# Fitting a minibinder to a peroxiredoxin surface

A glutamate stands out among the methionines, leucines and valines of a largely helical site on a peroxiredoxin from Planctomycetota. That site is the target of a 70-residue minibinder. Every structure and every change in binding described here is a prediction, and none comes from measurement.

Target sequence: MKEKKFILFLHTGNYEKLYQAVMLAITAASMGSKVYIFLFFWALKKFATDKIDVIDFPEGMSDEDRHLLASVPQGQSDMLKGLLSEVGQMGNLEIYACSGAVKLMGLDEELVKSKVDDILGLPTMLKMTEGAETQLFI

Starting binder: GHHELDLPAFFGLLILYFALDAVADSENKEGRKKVLDAIRRVFKRYVRENGIDSTLVDEFKRRIDDIDQQ

Predicted structure:
């Protein structure tokens, strides 16, 4: 019987979406699934530039909500990054950057490789999704 | 030292507390244990790096132990 797979395709860079993705990923890992996170576009940029834990405001956020969140420190907490790293060290969670997205976004390949498990092309990513129980695009 | 927690340190503990709640309902004891150990390591590092001395630290430890015994 194959190990259960949980696939997350991440393209948005909004903090609330990255938070949601991380909570889903560690929960799936806790349930015994092998988690694959595939990074595109703004999510990829956040990972490459160490901005995963930067809290930004959703478009359309009220001035009142922005004021409430403005006191939260930016980029000083590695909470989401730390959770991903620690769970990844246990072998249940792997993070990959899409090679096409790295090129399109103008990101430095060596920098990206230092922040993720590897850079992969879409054909390889699609092969890795075979038999997945859950696939989510966030 | 007061036992008061500033907002930045409180926010980080909130994230970790929500991570515990997300994992608590897993029926897979082995997988849950592994992720709890990861959360514990992140928690210890965060408390150390931010010099946190609060009753919330003891509450977090108790929550982890409770989940481990489920």
């Amino acid at each position: 019987m194959k190990e259960k797979k949980f696939i997350l395709f991440l393209h948005t860079g909004n903090y609330e979406k990255l938070y949601q993705a991380v909570m889903l990923a560690i929960t799936a890992a806790s349930m015994g699934s092998k988690v694959y996170i595939f990074l595109f576009f703004w999510a990829l940029k956040k990972f490459a530039t160490d901005k995963i834990d930067v809290i930004d405001f959703p478009e359309g956020m009220s001035d009142e909500d922005r004021h409430l969140l403005a006191s939260v420190p930016q980029g000083q907490s590695d909470m989401l990054k730390g959770l991903l790293s620690e769970v990844g060290q246990m072998g249940n969670l792997e993070i990959y950057a899409c090679s096409g997205a790295v090129k399109l976004m103008g990101l430095d390949e060596e920098l990206v490789k230092s922040k993720v498990d590897d850079i992969l092309g879409l054909p390889t990513m699609l092969k890795m999704t075979e038999g997945a129980e859950t696939q989510l695009f966030i | 030292g007061h036992h008061e927690l500033d907002l930045p340190a409180f926010f980080g503990l909130l994230i970790l507390y929500f991570a515990l709640d997300a994992v608590a309902d897993s029926e897979n004891k082995e997988g849950r244990k592994k992720v709890l150990d990861a959360i514990r390591r992140v928690f210890k590092r965060y408390v150390r790096e931010n010099g946190i001395d609060s009753t919330l630290v003891d509450e977090f430890k108790r929550r982890i132990d409770d989940i481990d015994q489920q």

The binder's first helix lies against target Y19, M23 and M79. Its connecting loop meets target S30 and M31, and its second helix runs past the target's glutamate, E86. All mutations are in the binder, and each design is built on the best one so far, called the working design.

## The first helix and the loop before it

What follows from P to R at position 8, where proline rests on target P73, together with L to K at position 14, where leucine has no lasting target contact? Predicted binding is improved, and both mutations enter the working design. The arginine stays on P73, the lysine grazes target Y19, and binder F18 gains contact with target M23. These modest shifts do not reveal which mutation matters.

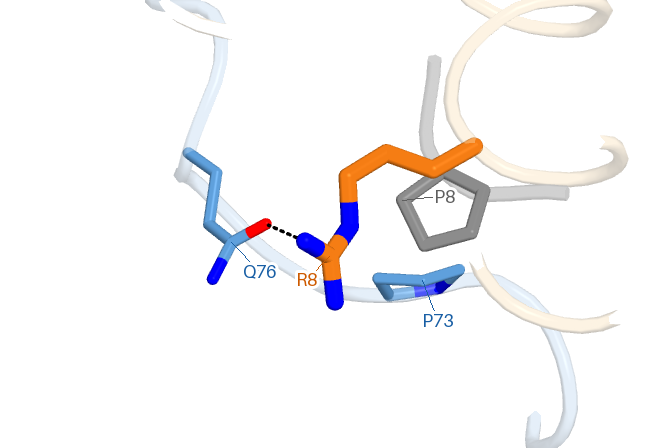
P to R at position 8 is shown near target P73 and Q76, with the old side chain gray, the new one orange and target residues blue. Throughout, dashed lines are the polar contacts of just the one model drawn; a bond that most other predictions lack is treated as absent in the text.

Binder L16 lies on target M79, and binder V23 on target S30. How does the design fare with L to F at position 16 and V to M at position 23? The predicted loss is large, and the pair is dropped. The phenylalanine meets target L83 instead, while the methionine only brushes target I26, T27 and S30. Binder F11 and S26 also lose contacts, suggesting that added bulk unseats the helix.

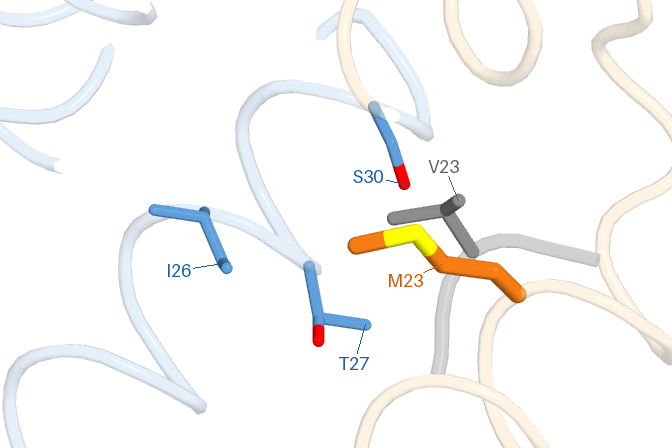
V to M at position 23 appears with target I26, T27 and S30.

## Side chains along both helices

Binder R41 forms a salt bridge with target E86, and binder Y46 lies against target S77 and M79. What comes of R to H at position 41 with Y to N at position 46? This design is a poorer predicted binder and is set aside. The histidine hydrogen-bonds to E86, and the asparagine keeps only M79. Losing either the charge pair or the broad aromatic surface could be responsible.

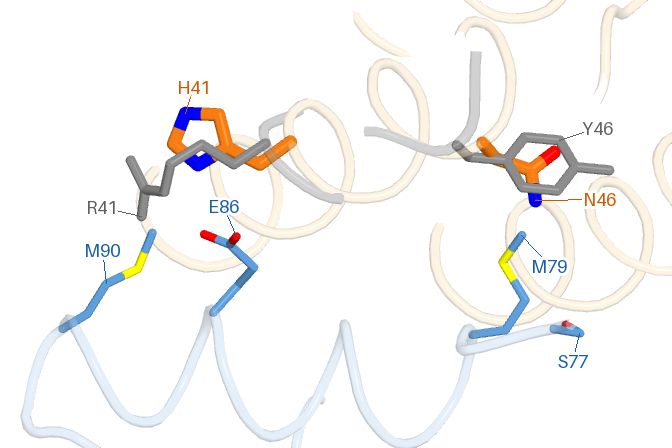
R to H at position 41 and Y to N at position 46 appear with target S77, M79, E86 and M90.

What about F to L at position 11, whose ring nestles among target Y15, I55 and V72, plus K to Y at position 14, which skims target Y19? Predicted binding is reduced, so neither is kept. The leucine makes only glancing contact with I55 and V72, and the new tyrosine engages Y19 no more than lysine does. Looser packing may contribute, though the two effects cannot be separated.

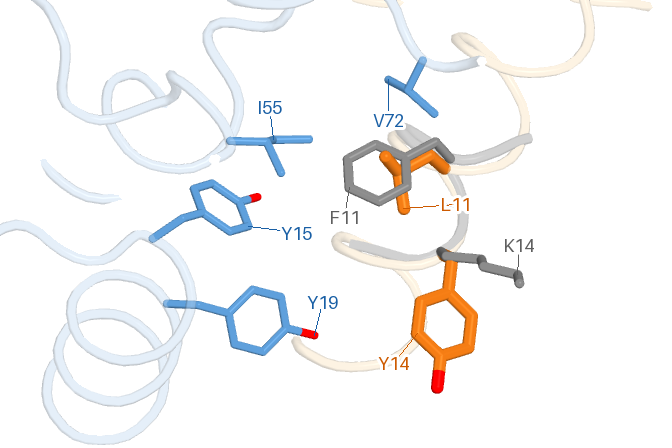
F to L at position 11 and K to Y at position 14 appear with target Y15, Y19, I55 and V72.

Binder A22 just reaches target T27. What does A to N at position 22 do? It is computed to be favorable and joins the working design. The asparagine settles against T27, although binder F11 loses target Y15. A longer, polar side chain plausibly fills the gap beside a threonine, which is itself partly polar.

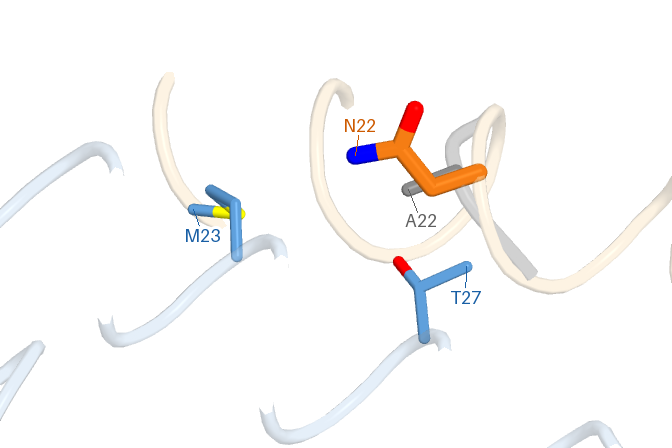
A to N at position 22 is shown beside target M23 and T27.

## The loops and the start of the second helix

Binder S26 sits against target S30 and hydrogen-bonds to its backbone, while binder R32 makes a backbone-to-backbone hydrogen bond with the same residue. What happens with S to I at position 26 and R to K at position 32? Predicted binding is sharply reduced, and both are discarded. The binder cannot be placed reliably, so its contacts are unknown. Isoleucine lacks serine's hydroxyl, whereas lysine retains the backbone groups, making position 26 the likelier but unproven cause.

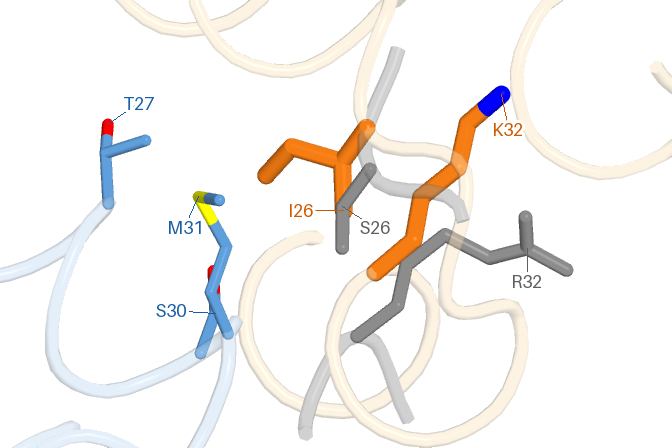
S to I at position 26 and R to K at position 32 appear with target T27, S30 and M31.

Binder K34 leans on target M90. How does K to F at position 34 compare? The design is predicted to bind more weakly, so lysine stays. The ring still meets M90, and binder V35 adds target V87, so the contacts do not explain the loss. This edge of the site may prefer a flexible, charged side chain.

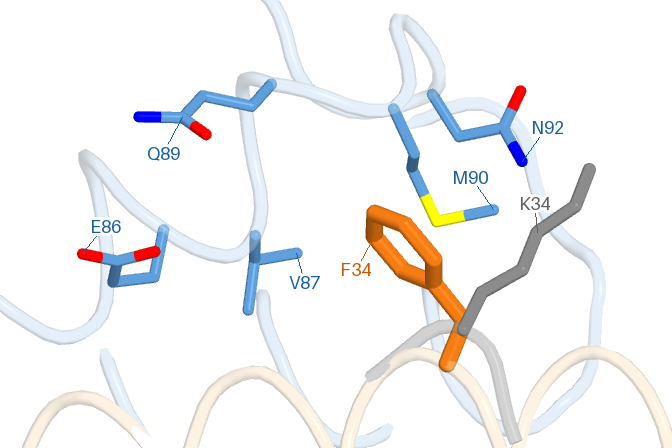
K to F at position 34 is shown with target E86, V87, M90 and N92.

In the working design, binder R8 touches target P73 and hydrogen-bonds to target Q76. What results from R to N at position 8, along with K to R at position 34 on target M90? Predicted binding is essentially unchanged, and neither is adopted. The asparagine only skims target S71 and P73, the new arginine keeps M90 and hydrogen-bonds to target N92, and binder F11 regains target Y15. Gains and losses may cancel.

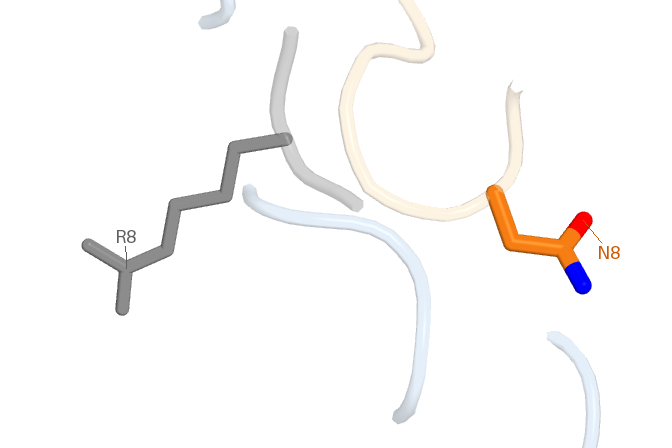
R to N at position 8 is shown with the old binder overlaid on the new pose and no target residue near enough to draw.

Binder N28 rests on target M31 and hydrogen-bonds to its backbone. What is the effect of N to H at position 28? It is computed to be about neutral, and the working design stands. Histidine gives up the hydrogen bond but covers both target M31 and G32, apparently an even trade.

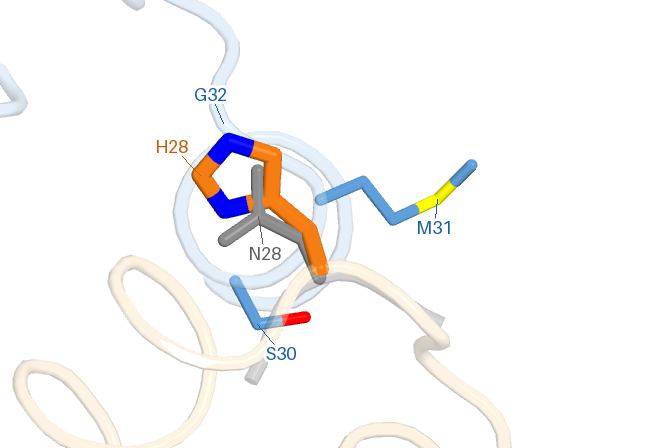
N to H at position 28 appears beside target S30, M31 and G32.

## The helical faces and their connecting loop

Binder I15 fits against target Y19 and M79. How does I to M at position 15 fare alongside S to R at position 26, which replaces the serine bonded to target S30? The result is a large predicted loss, and both are dropped. No trustworthy bound arrangement emerges. Both designs that replace binder S26 behave this way, which hints that the loop needs its small hydrogen-bonding residue, though neither tests it alone.

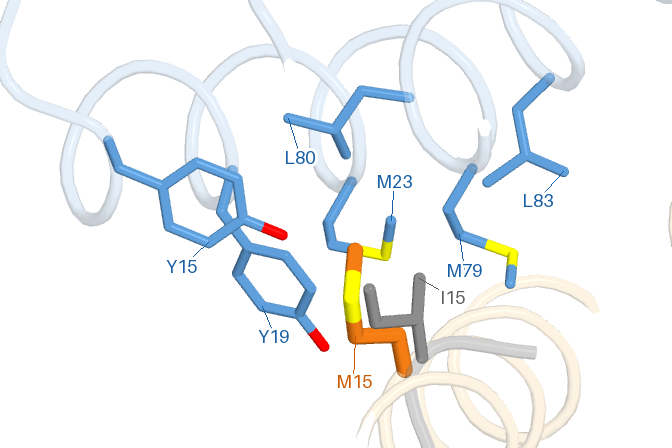
I to M at position 15 is shown among target Y15, Y19, M23, M79, L80 and L83.

Binder F11 currently contacts target I55 and V72, and binder A38 contacts target E86 and V87. What do F to N at position 11 and A to M at position 38 produce? Predicted binding stays about level, and the pair is not kept. The asparagine has no lasting contact, while the methionine spans target L83, E86 and M90. Binder K34 gains hydrogen bonds to target M90 and N92, but binder N22, R41 and V42 lose some packing. New contacts on the second helix may offset losses on the first.

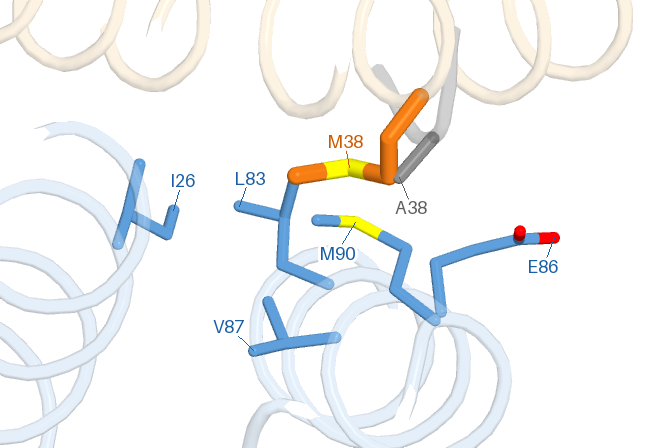
A to M at position 38 appears with target I26, L83, E86, V87 and M90.

Binder F18 lies across target Y19 and M23. What if F to H at position 18 accompanies N to H at position 28, again replacing the asparagine bonded to target M31? The design is predicted to bind more tightly, and both mutations carry forward. Binder H18 preserves the packing and adds a hydrogen bond to Y19, while binder H28 covers target M31 and G32. Since H28 alone is about neutral, the gain probably comes from H18, a polar ring suited to a tyrosine neighbor.

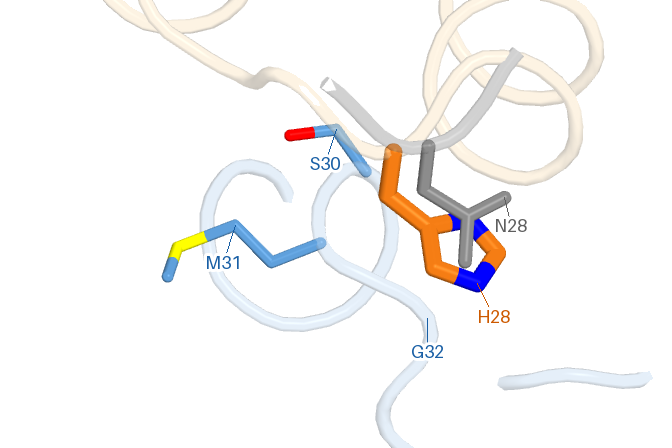
N to H at position 28 is drawn with target S30, M31 and G32.

Binder A19 touches only target M23. What does A to Y at position 19 bring? It is computed to be unfavorable, so alanine remains. The tyrosine reaches target Y19, V22, M23, I26, L80 and L83, and hydrogen-bonds to the target backbone at Y19 and M23. These added contacts do not account for a loss, but so large a ring may crowd the helices.

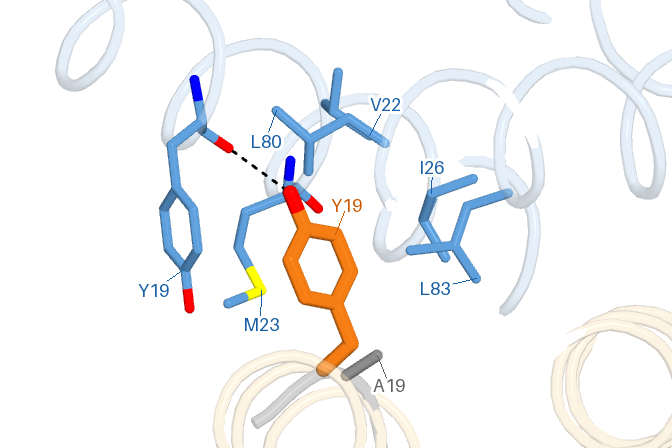
A to Y at position 19 is shown among target Y19, V22, M23, I26, L80 and L83.

## The flanks of the interface

Binder D37 grazes target M90, and binder R41 now lies against target E86 without a salt bridge. Where do D to L at position 37 and R to H at position 41 lead? There is no clear predicted gain or loss, and neither is retained. The leucine rests on M90 and the histidine hydrogen-bonds to E86, contacts that may be too exposed to add much.

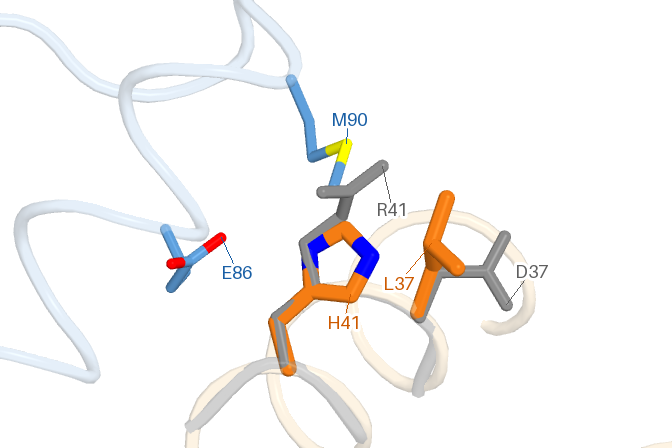
D to L at position 37 and R to H at position 41 appear with target E86 and M90.

Binder L7 has no consistent partner on the target. How does L to A at position 7 turn out? Predicted binding is about the same, and leucine stays. The alanine lightly brushes target S71, suggesting that this loop position contributes little.

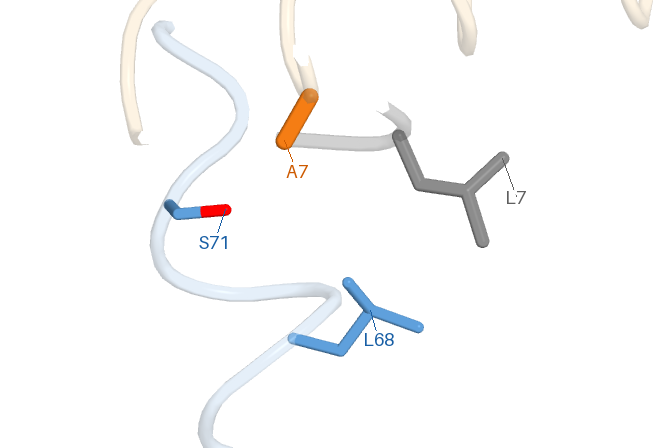
L to A at position 7 is shown near target L68 and S71.

What does R to H at position 41 do by itself, replacing the arginine against target E86? It is computed to be roughly neutral, so arginine remains. The histidine again touches E86 and hydrogen-bonds to it. This points to the removal of binder Y46 as the cause of the earlier paired loss, with the caveat that R41 forms a salt bridge in that earlier working design.

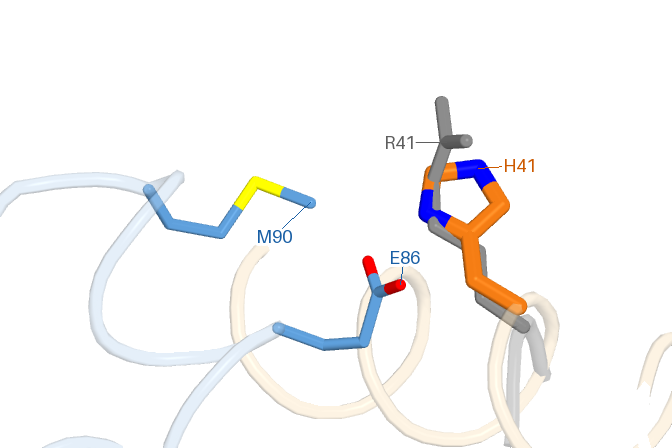
R to H at position 41 appears beside target E86 and M90.

Binder F11 sits among target Y15, I55 and V72, and binder G12 just reaches target M79. What follows from F to R at position 11 with G to P at position 12? This is a far poorer predicted binder, and it is discarded. Its placement is too uncertain to give contacts. Proline may distort the helix, and arginine brings charge to a hydrophobic patch, so either could be responsible.

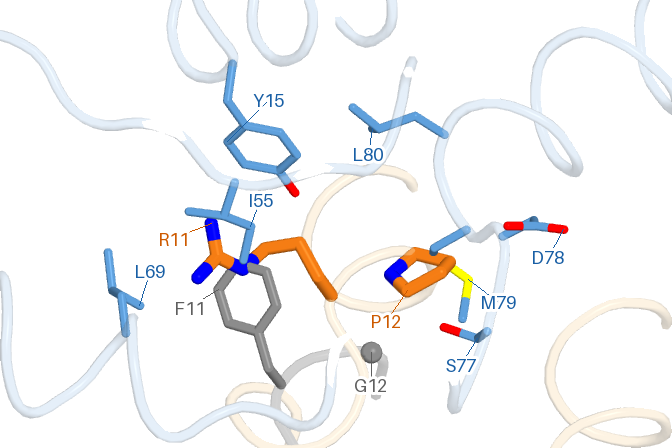
F to R at position 11 and G to P at position 12 are overlaid on the earlier design's pose, near target residues including Y15, I55 and M79.

## The whole interface

The best design overall carries P to R at position 8, L to K at position 14, F to H at position 18, A to N at position 22 and N to H at position 28. It shows a large predicted gain over the start, and its interface is modelled with confidence.

Final binder: GHHELDLRAFFGLKILYHALDNVADSEHKEGRKKVLDAIRRVFKRYVRENGIDSTLVDEFKRRIDDIDQQ

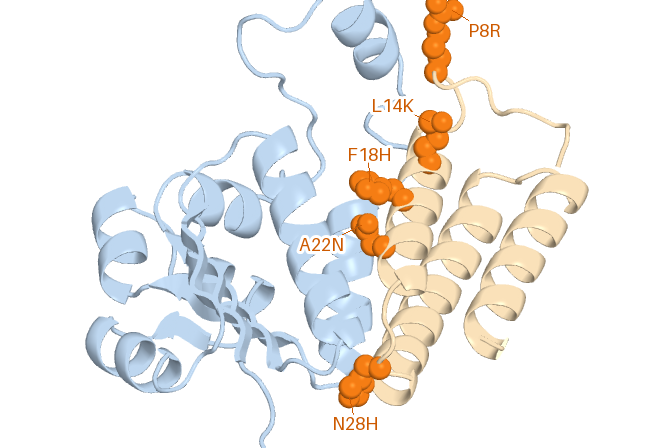
The final complex shows the target in pale blue, the binder in pale orange and the side chains that differ from the start as orange spheres.

The predictions favor a hydrophobic center with well-placed polar neighbors. In the best design, binder I15, L16 and Y46 gather around target M79, and binder V42 meets target L83. Binder F11 covers target Y15, I55 and V72, although its loss is tolerated in the design with methionine at position 38. The clearest preferences are asparagine at position 22 against target T27 and, probably, a hydrogen-bonding ring at position 18 against target Y19.

Around target E86, binder R45 supplies the salt bridge, while position 41 accepts arginine or histidine. The predictions also favor keeping alanine at position 19 and lysine at position 34 over aromatic replacements. On the less certain evidence of paired mutations, they favor preserving binder S26 and its hydrogen bond to target S30, and avoiding extra bulk at positions 16 and 23 or an arginine and proline at positions 11 and 12.